Researcher: The target is the cyanophage baseplate Pam3 plug gp18 domain-containing protein from Enterobacteriaceae.

Target sequence: MIVIPLNSEPNQSLTITLDSVEHSLTIKEAGGSMVMTIVRDGKTIISNTRLLSGTLIVPYTYLEAGNFIFLTDDEEMPYYTKFDRQVLLYVSAAELEQYR

Starting nanobody, numbered sequentially: EVQLVESGGGLVQPGGSLRLSCAASGRTSLIVRMAWYRQAPGKGRELVAGILINGSTRYADSVKGRFTISRDNAKNTLYLQMNSLRPEDTAVYYCAAQGLGGFMKSGFREEAFDYWGQGTLVTVSS

A model of the two together, with the target as the first chain:
């Protein structure tokens, strides 16, 4: 697993290599919640998708690759003012198989 | 499978200190959250302190300023430094860990933890 570094900012982007594949991650505040866009190897996987706590962020159709999970307090939703104590994780495909 | 083994409990006088250790083994790379819980005789188990994979910590109000949780990722070991101990700190202390199971809810609720140690007794008495 890899902890994805986030700033406590309402709008941020980063490029990171995960499992030897380049990813572009964009996280924005929208209407009191956070939305995420993921570009993997030049292909948009999700766009402006609302972030939830404790669920896989990328849909089932991409099961051959790793995924992302946001961890928060039980009563919290992901929100940029709390990113110092909330965590975004990348989980490899091999690691995901261990939890199926 | 993750196995957790606590050590460092014992008898100590009020005002004293103890350091608890929890050695984790097995699939420890998948642990996202660890905690110390305690259970006094005849009482329910309660959170003492917790630590998230990013290093963020949380403490019960009753132990803030006296106890410090830490994790050595290289040794897969969780620690609890307990200072200024009081008789009410007397309990069995349990190490707990949360993996990436289907219950990836945030928080330090007891039911969120998949793996538990057998406990180590701390007795604070004159």
């Amino acid at each position: 697993m890899i902890v994805i570094p986030l700033n406590s900012e309402p709008n941020q982007s980063l490029t990171i290599t995960l499992d030897s594949v380049e990813h572009s991650l964009t996280i924005k505040e929208a209407g009191g919640s956070m939305v995420m866009t993921i570009v993997r190897d030049g292909k948009t996987i999700i766009s402006n998708t609302r972030l939830l706590s404790g669920t896989l962020i990328v849909p089932y159709t991409y099961l051959e690759a790793g995924n992302f999970i946001f961890l928060t307090d039980d009563e919290e939703m992901p929100y940029y003012t709390k990113f110092d104590r909330q965590v975004l994780l990348y989980v490899s495909a091999a690691e995901l198989e261990q939890y199926r | 499978e993750v196995q957790l083994v606590e050590s460092g409990g014992g008898l100590v006088q009020p005002g004293g200190s103890l350091r608890l250790s929890c050695a984790a083994s097995g699939r420890t790379s998948l642990i996202v959250r660890m905690a110390w819980y305690r259970q006094a005789p005849g009482k329910g188990r309660e959170l003492v302190a917790g630590i998230l994979i990013n290093g963020s910590t949380r403490y019960a109000d009753s132990v803030k300023g006296r106890f410090t949780i830490s994790r050595d990722n290289a040794k897969n070991t969780l620690y609890l430094q307990m200072n200024s101990l009081r008789p009410e700190d007397t309990a069995v202390y349990y190490c707990a860990a949360q993996g990436l199971g289907g219950f990836m809810k945030s928080g330090f609720r007891e039911e969120a933890f998949d793996y538990w140690g057998q406990g180590t007794l701390v007795t604070v008495s004159s």

Modeller: Every structure and binding outcome here is a prediction, with no measurement behind it.

Researcher: The first change is R27Y in the binder's CDR1, where arginine hydrogen-bonds to target Q98. What happens?

Modeller: The mutant is level by the score, so the starting design remains the parent. Tyrosine finds no lasting contact, which suggests that hydrogen bond contributes little.

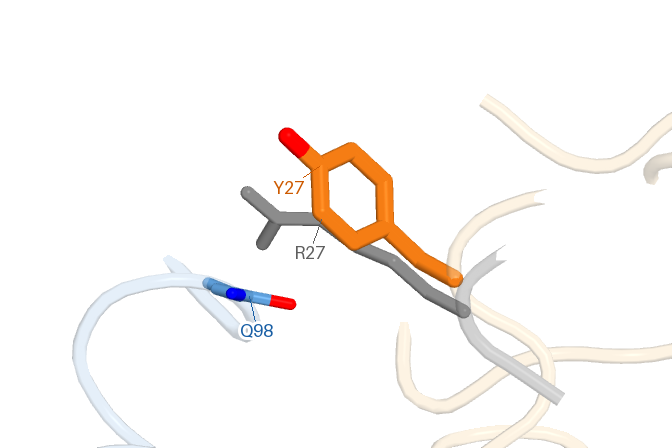
R27Y beside target Q98, with the old side chain gray, the new one orange and target residues blue. Dashes in these pictures mark polar contacts in a single prediction; the discussion ignores those that don't recur across predictions.

Researcher: And R109H in CDR3? That arginine only grazes target D74 and E75.

Modeller: Predicted binding is essentially unchanged, and the parent stays. Histidine brushes the same acids, so neither side chain seems to matter much here.

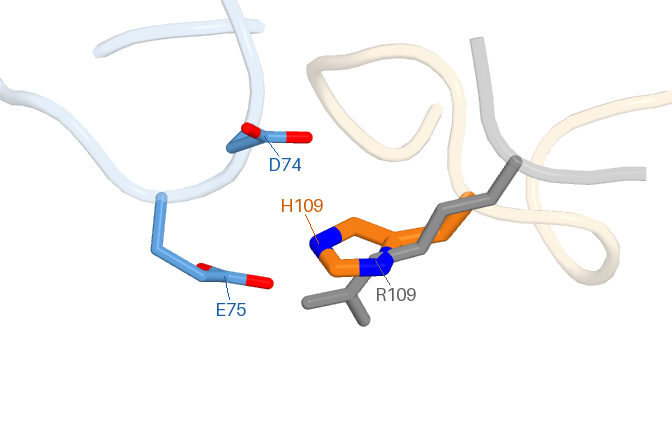
R109H near target D74 and E75.

Researcher: F103R/F108Y replaces CDR3 residues that have no steady hold on the target. How does it fare?

Modeller: It is far superior by the score and becomes the parent. R103 stays unengaged, while Y108 rests against target D73 and hydrogen-bonds through its backbone to target D74. Binder R27 and S56 lose hydrogen bonds. The new contacts point toward Y108, but the two changes are not separated.

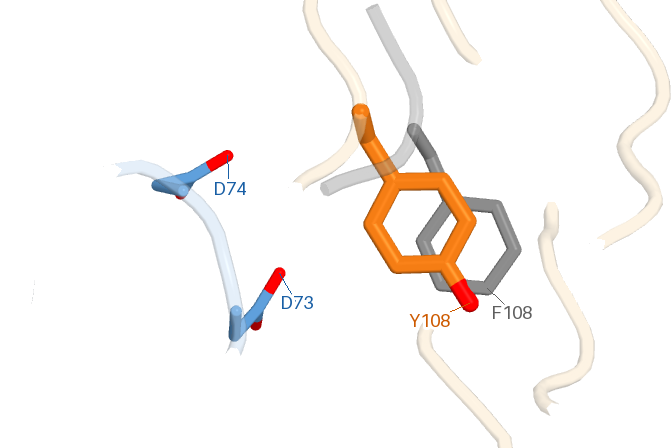
F108Y with target D73 and D74.

Researcher: What about G99V/L100F/S106T/R109N, all in CDR3? G99 has no stable contact, L100 touches target I69, V91 and Y99, S106 hydrogen-bonds to target S53 and the T72 backbone, and R109 now forms a salt bridge with target E75.

Modeller: Together they are predicted to boost binding, and all are carried forward. F100 spreads over target M1, L56, I69, V91 and L96, and T106 lies against target S53. V99 and N109 make no steady contact. Fuller coverage of the hydrophobic patch may outweigh the lost polar bonds, though no single change can be credited.

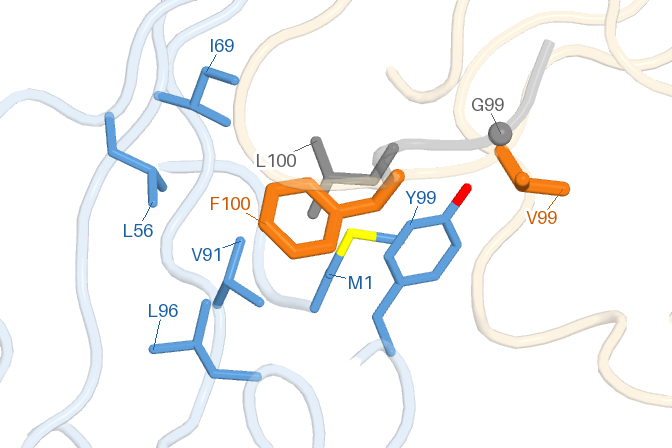
L100F and G99V with target M1, L56, I69, V91, L96 and Y99.

Researcher: In CDR1, R33 hydrogen-bonds to the backbone of target T72. What does R33T do?

Modeller: It is inferior by the score, so R33 stays. Threonine has no lasting contact, probably because it is too short. Binder T106 picks up a bond to that backbone, but this apparently does not compensate.

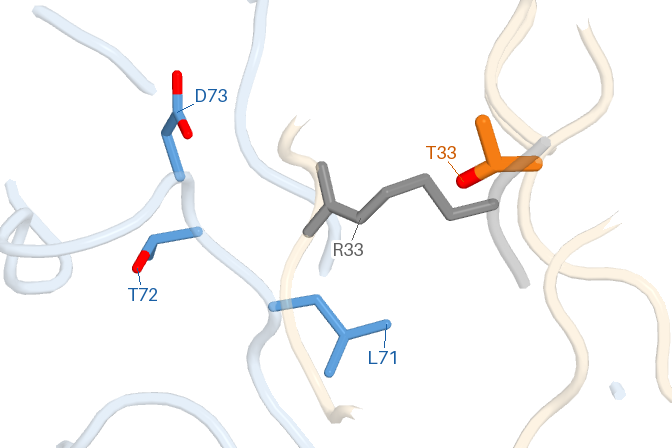
R33T with target L71, T72 and D73.

Researcher: Next is L52E/R103S/G107S. L52 in CDR2 sits against target L71, Q86 and V87. In CDR3, R103 skims target G54 and T55, and G107 skims target T72 to D74.

Modeller: This is predicted to diminish binding sharply, and the parent stands. S103 is unengaged, S107 meets target D74, and E52 lies close to the likewise negative target D73. Trading hydrophobic packing for repulsion is a plausible cause, although the other changes may contribute.

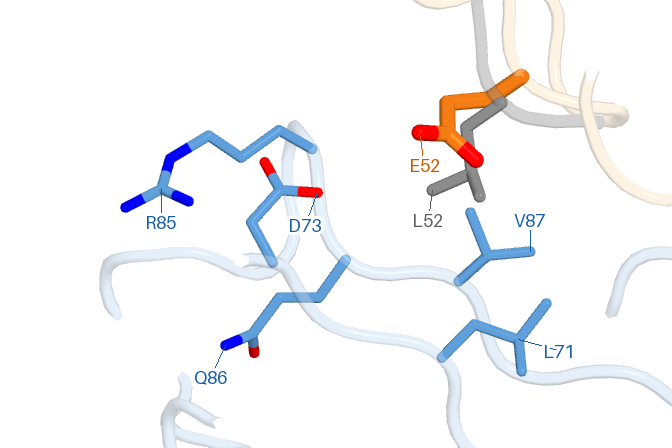
L52E with target L71, D73, R85, Q86 and V87.

Researcher: R58 in CDR2 forms salt bridges with target D73 and D74. How does R58K compare?

Modeller: The two are about equal by the score, and arginine is retained. Lysine keeps the salt bridges and the packing against target D73, so positive charge seems to count more than exact shape.

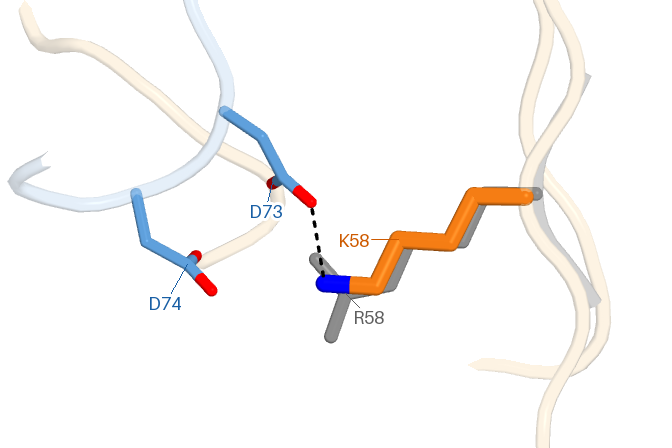
R58K with target D73 and D74.

Researcher: And R27T/S56E/M104N/T106N? R27 touches target Q98, S56 target R85, and T106 target S53. M104 lies on target L71 and shares a backbone hydrogen bond with target G54.

Modeller: By the score it is far inferior, and it is dropped. T27 and N104 disengage, and E56 merely grazes target D84. N106 hydrogen-bonds to target S53 and touches target T72 and D74, but binder R33 and N54 lose their bonds to the target backbone. Losing the nonpolar anchor at 104 could be part of the cost.

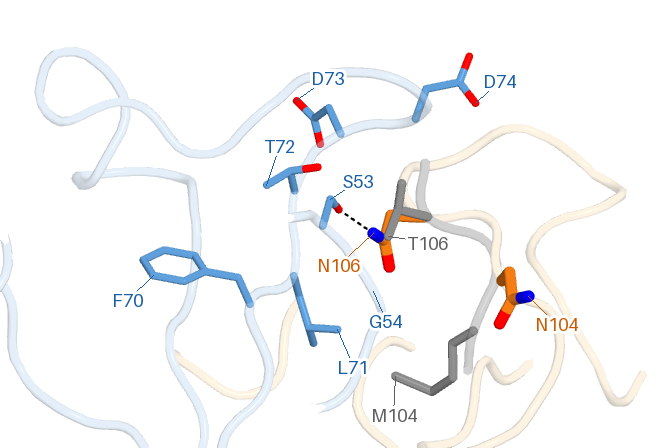
T106N and M104N with target S53, G54 and F70 to D74.

Researcher: I53 in CDR2 nestles against target V3, V87 and L89. What comes of I53W?

Modeller: It is predicted to diminish binding greatly, so isoleucine stays. The mutant cannot be placed reliably, leaving its contacts unknown. Tryptophan may simply be too bulky for this spot.

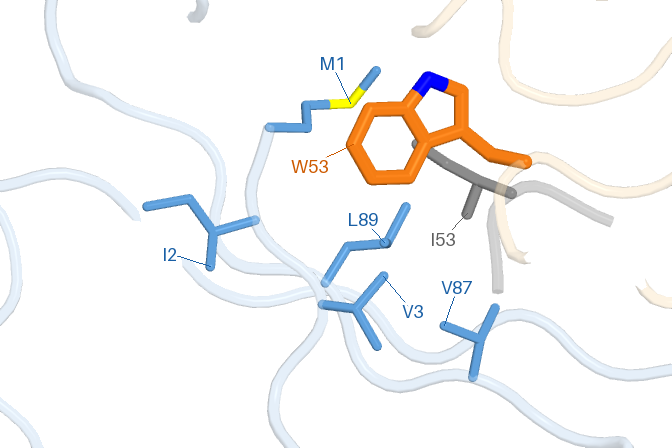
I53W with target M1, I2, V3, V87 and L89.

Researcher: What of G107R/Y108F? G107 lightly touches target T72 to D74, while Y108 rests on target D73 and bonds through its backbone to target D74.

Modeller: The pair is far inferior by the score and is discarded. R107 gains a salt bridge with target D74, but F108 hardly reaches target D73, and binder R33 loses its bond to target T72. The new charge pair seems unable to make up for the disturbance around it.

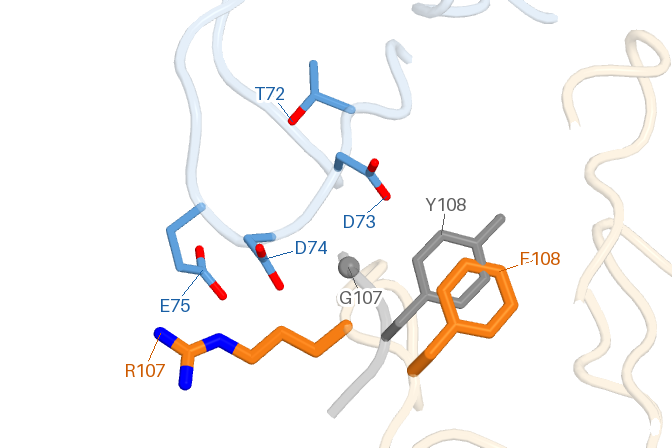
G107R and Y108F with target T72, D73, D74 and E75.

Researcher: N54Y/G107K changes that glycine along with N54 in CDR2, which touches target V3 and V87 and hydrogen-bonds to the target Q86 backbone. What is the result?

Modeller: Predicted binding is much diminished, and the parent is kept. Y54 retains only target V3, K107 leans on target E75, and binder R33 again loses its bond. Losing those bonds to the target backbone may be responsible, but neither change is tested alone.

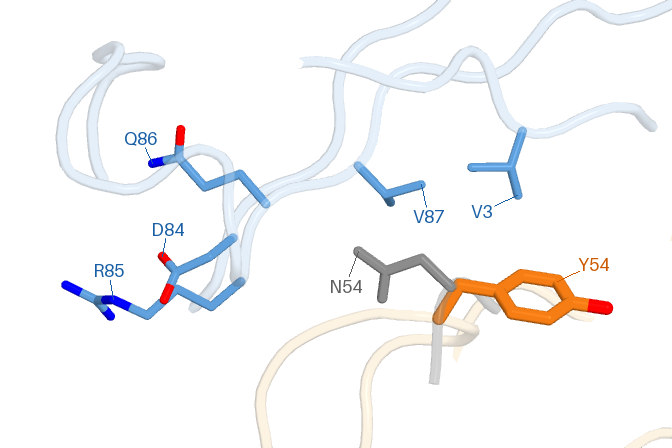
N54Y with target V3 and D84 to V87.

Researcher: G102 in CDR3 makes glancing contact with target G54, L56 and I69. How about G102P?

Modeller: This change is predicted to boost binding and joins the parent. Proline packs against target L56 and Y99. Nearby, the binder's F100 backbone gains a hydrogen bond to target Y99, and binder M104 reaches target I69. The ring probably adds nonpolar surface while steadying the loop.

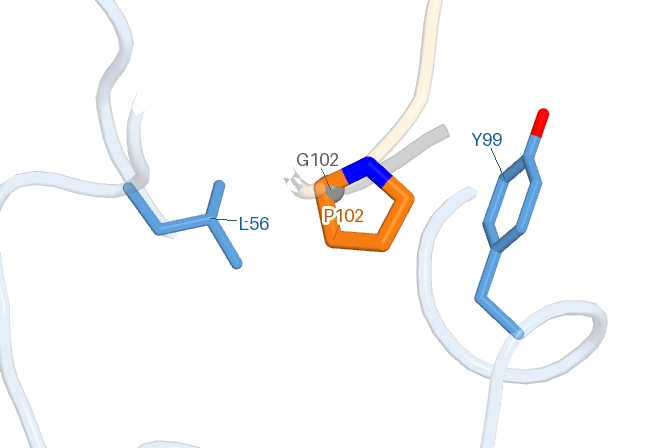
G102P with target L56 and Y99.

Researcher: Consider S56W/R58N/M104T. S56 touches target R85, R58 pairs with target D73 and D74, and M104 contacts target G54, I69 and L71.

Modeller: That mutant is far inferior by the score and is set aside. W56 covers target D84 and R85, but N58 only brushes target D73, and T104 has no stable contact. Giving up both the salt bridges and the methionine's contacts likely outweighs anything tryptophan adds.

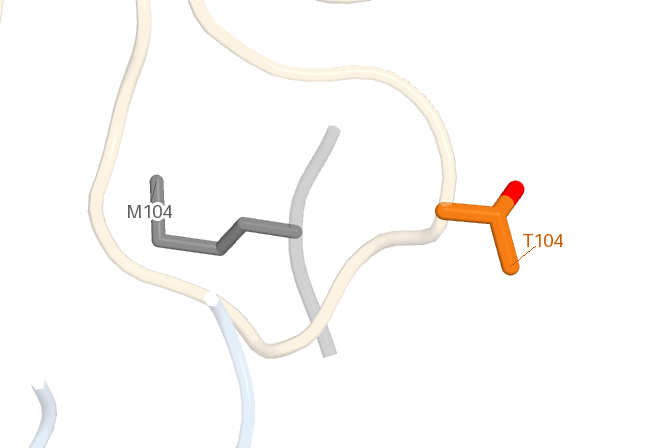
M104T with the old binder laid onto the new pose and no target residue near enough to draw.

Researcher: And L30G/M104V/G107N/N109R? L30 in CDR1 skims target M1, Q98 and Y99, and N109 skims target D74. M104 has the same contacts, and G107 now shares a backbone hydrogen bond with target T72.

Modeller: It roughly ties with the parent, which stays. V104 keeps the bond to target G54 and the packing on target L71, and N107 hydrogen-bonds to target E75. G30 remains peripheral, and R109 has no steady partner. A smaller hydrophobic residue seems tolerable at 104, though gains and losses may be cancelling.

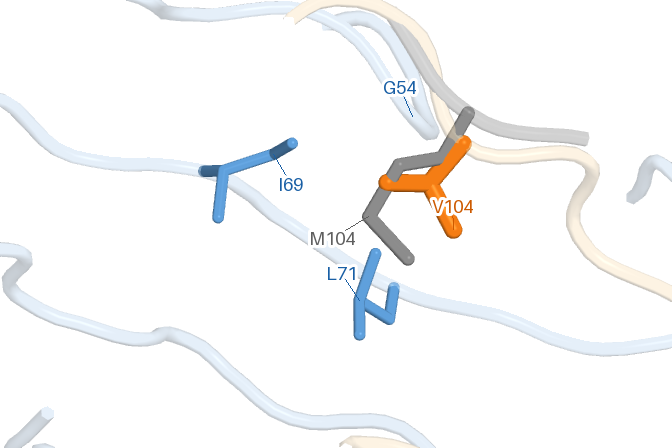
M104V with target G54, I69 and L71.

Researcher: What about I53N/N54S/G107K? I53 lies on target V3, V87 and L89, N54 contacts target Q86 and V87, and G107 bonds to target T72.

Modeller: These are predicted to diminish binding severely, and none is kept. N53 scarcely meets the hydrophobic patch, S54 touches target V87 without bonding to target Q86, and K107 rests on target E75. Position 53 probably needs a compact nonpolar side chain, although G107K also appeared in an earlier losing mutant.

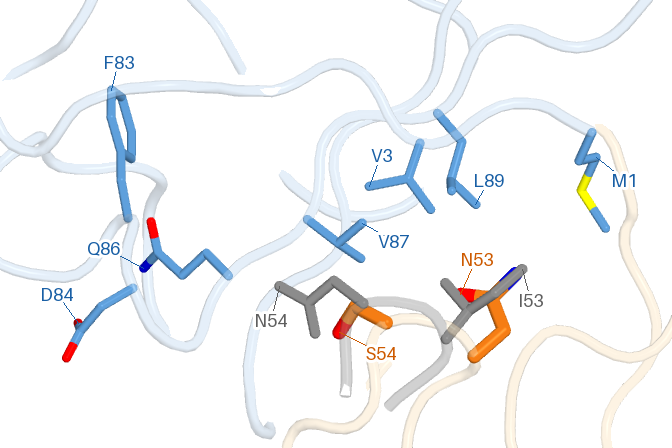
I53N and N54S with target M1, V3, F83, D84, Q86, V87 and L89.

Researcher: In R58H/F100M, the arginine pairs with target D73 and D74, and the phenylalanine covers target M1, L56, I69, V91, L96 and Y99. Where does that land?

Modeller: It is inferior by the score, leaving the parent in place. H58 loses the salt bridges, and M100 reaches only target M1, I69 and V91. Histidine is mostly uncharged and methionine lacks the broad ring, so either could explain the drop.

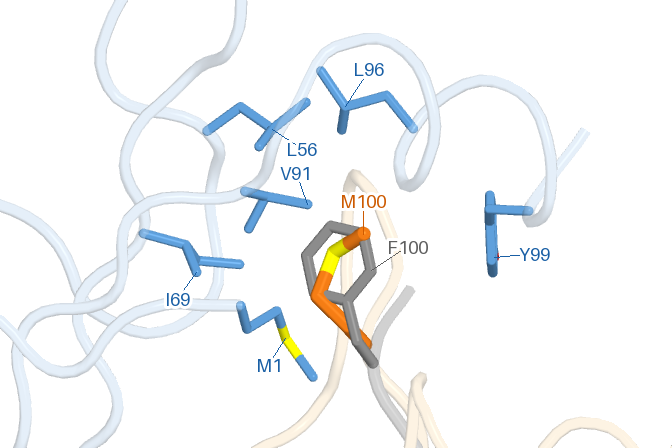
F100M with target M1, L56, I69, V91, L96 and Y99.

Researcher: What about L30S/K105P/G107N? L30 grazes target M1, Q98 and Y99, K105 in CDR3 has no steady contact, and G107 bonds to target T72.

Modeller: The combination is superior by the score and becomes the parent. S30 brushes target M1, P105 brushes target E75, and N107 packs against and hydrogen-bonds to that glutamate. Binder T106 gains contact with target T72 and a backbone bond to target D74. Similar contacts arose in the tied mutant containing G107N, so they do not fully explain the gain. Proline may help by stiffening the loop.

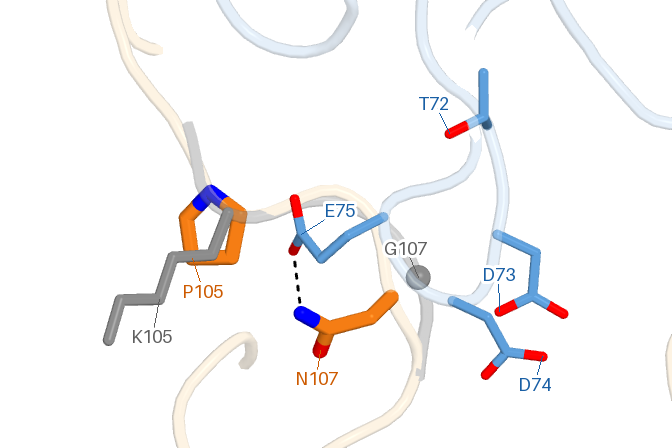
G107N and K105P with target T72, D73, D74 and E75.

Researcher: Binder T106 now touches target S53 and hydrogen-bonds with target T72, D74 and E75. What does T106N do alone?

Modeller: It is predicted to diminish binding, so threonine stays. Asparagine keeps much of that network and adds bonds to target S53 and the target F70 backbone. However, binder L52 loses target L71 and Q86, and binder I53 loses target V3. The extra hydrogen bonds may come at the expense of CDR2 packing.

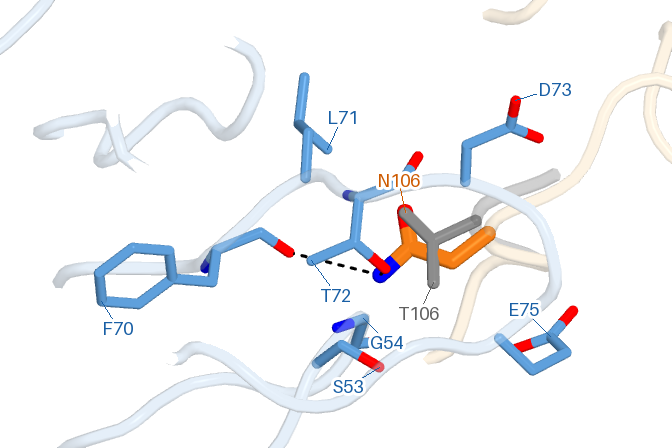
T106N with target S53, G54, F70 to D73 and E75.

Researcher: Which design is best overall?

Modeller: The one carrying L30S/G99V/L100F/G102P/F103R/K105P/S106T/G107N/F108Y/R109N. It is far superior to the start by the score, and its interface is predicted with confidence.

Final sequence: EVQLVESGGGLVQPGGSLRLSCAASGRTSSIVRMAWYRQAPGKGRELVAGILINGSTRYADSVKGRFTISRDNAKNTLYLQMNSLRPEDTAVYYCAAQVFGPRMPTNYNEEAFDYWGQGTLVTVSS

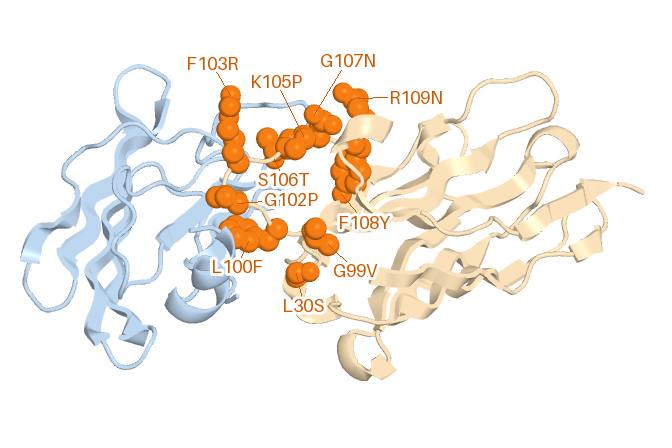
The final complex, with the target pale blue, the binder pale orange and side chains that differ from the start as orange spheres.

Researcher: So what does this target want from a binder?

Modeller: The predictions favor well-fitted nonpolar side chains over its hydrophobic surface. That means binder L52 and I53 around target V87, an aromatic ring at 100 against target I69 and V91, proline at 102 beside target L56, and methionine or perhaps valine at 104 on target L71.

Along the target's acidic T72 to E75 loop, they favor binder R33 reaching the backbone, arginine or lysine at 58, and threonine over asparagine at 106. Binder P105, N107 and Y108 also line this loop, though their support comes only from combined changes. Binder positions 27 and 109 seem to matter little.

They argue against tryptophan at 53 and threonine at 33. With less certainty, since the changes came in groups, they also disfavor an acid at 52, polar residues at 53 or 104, replacing N54, losing the charge at 58, and long basic side chains at 107.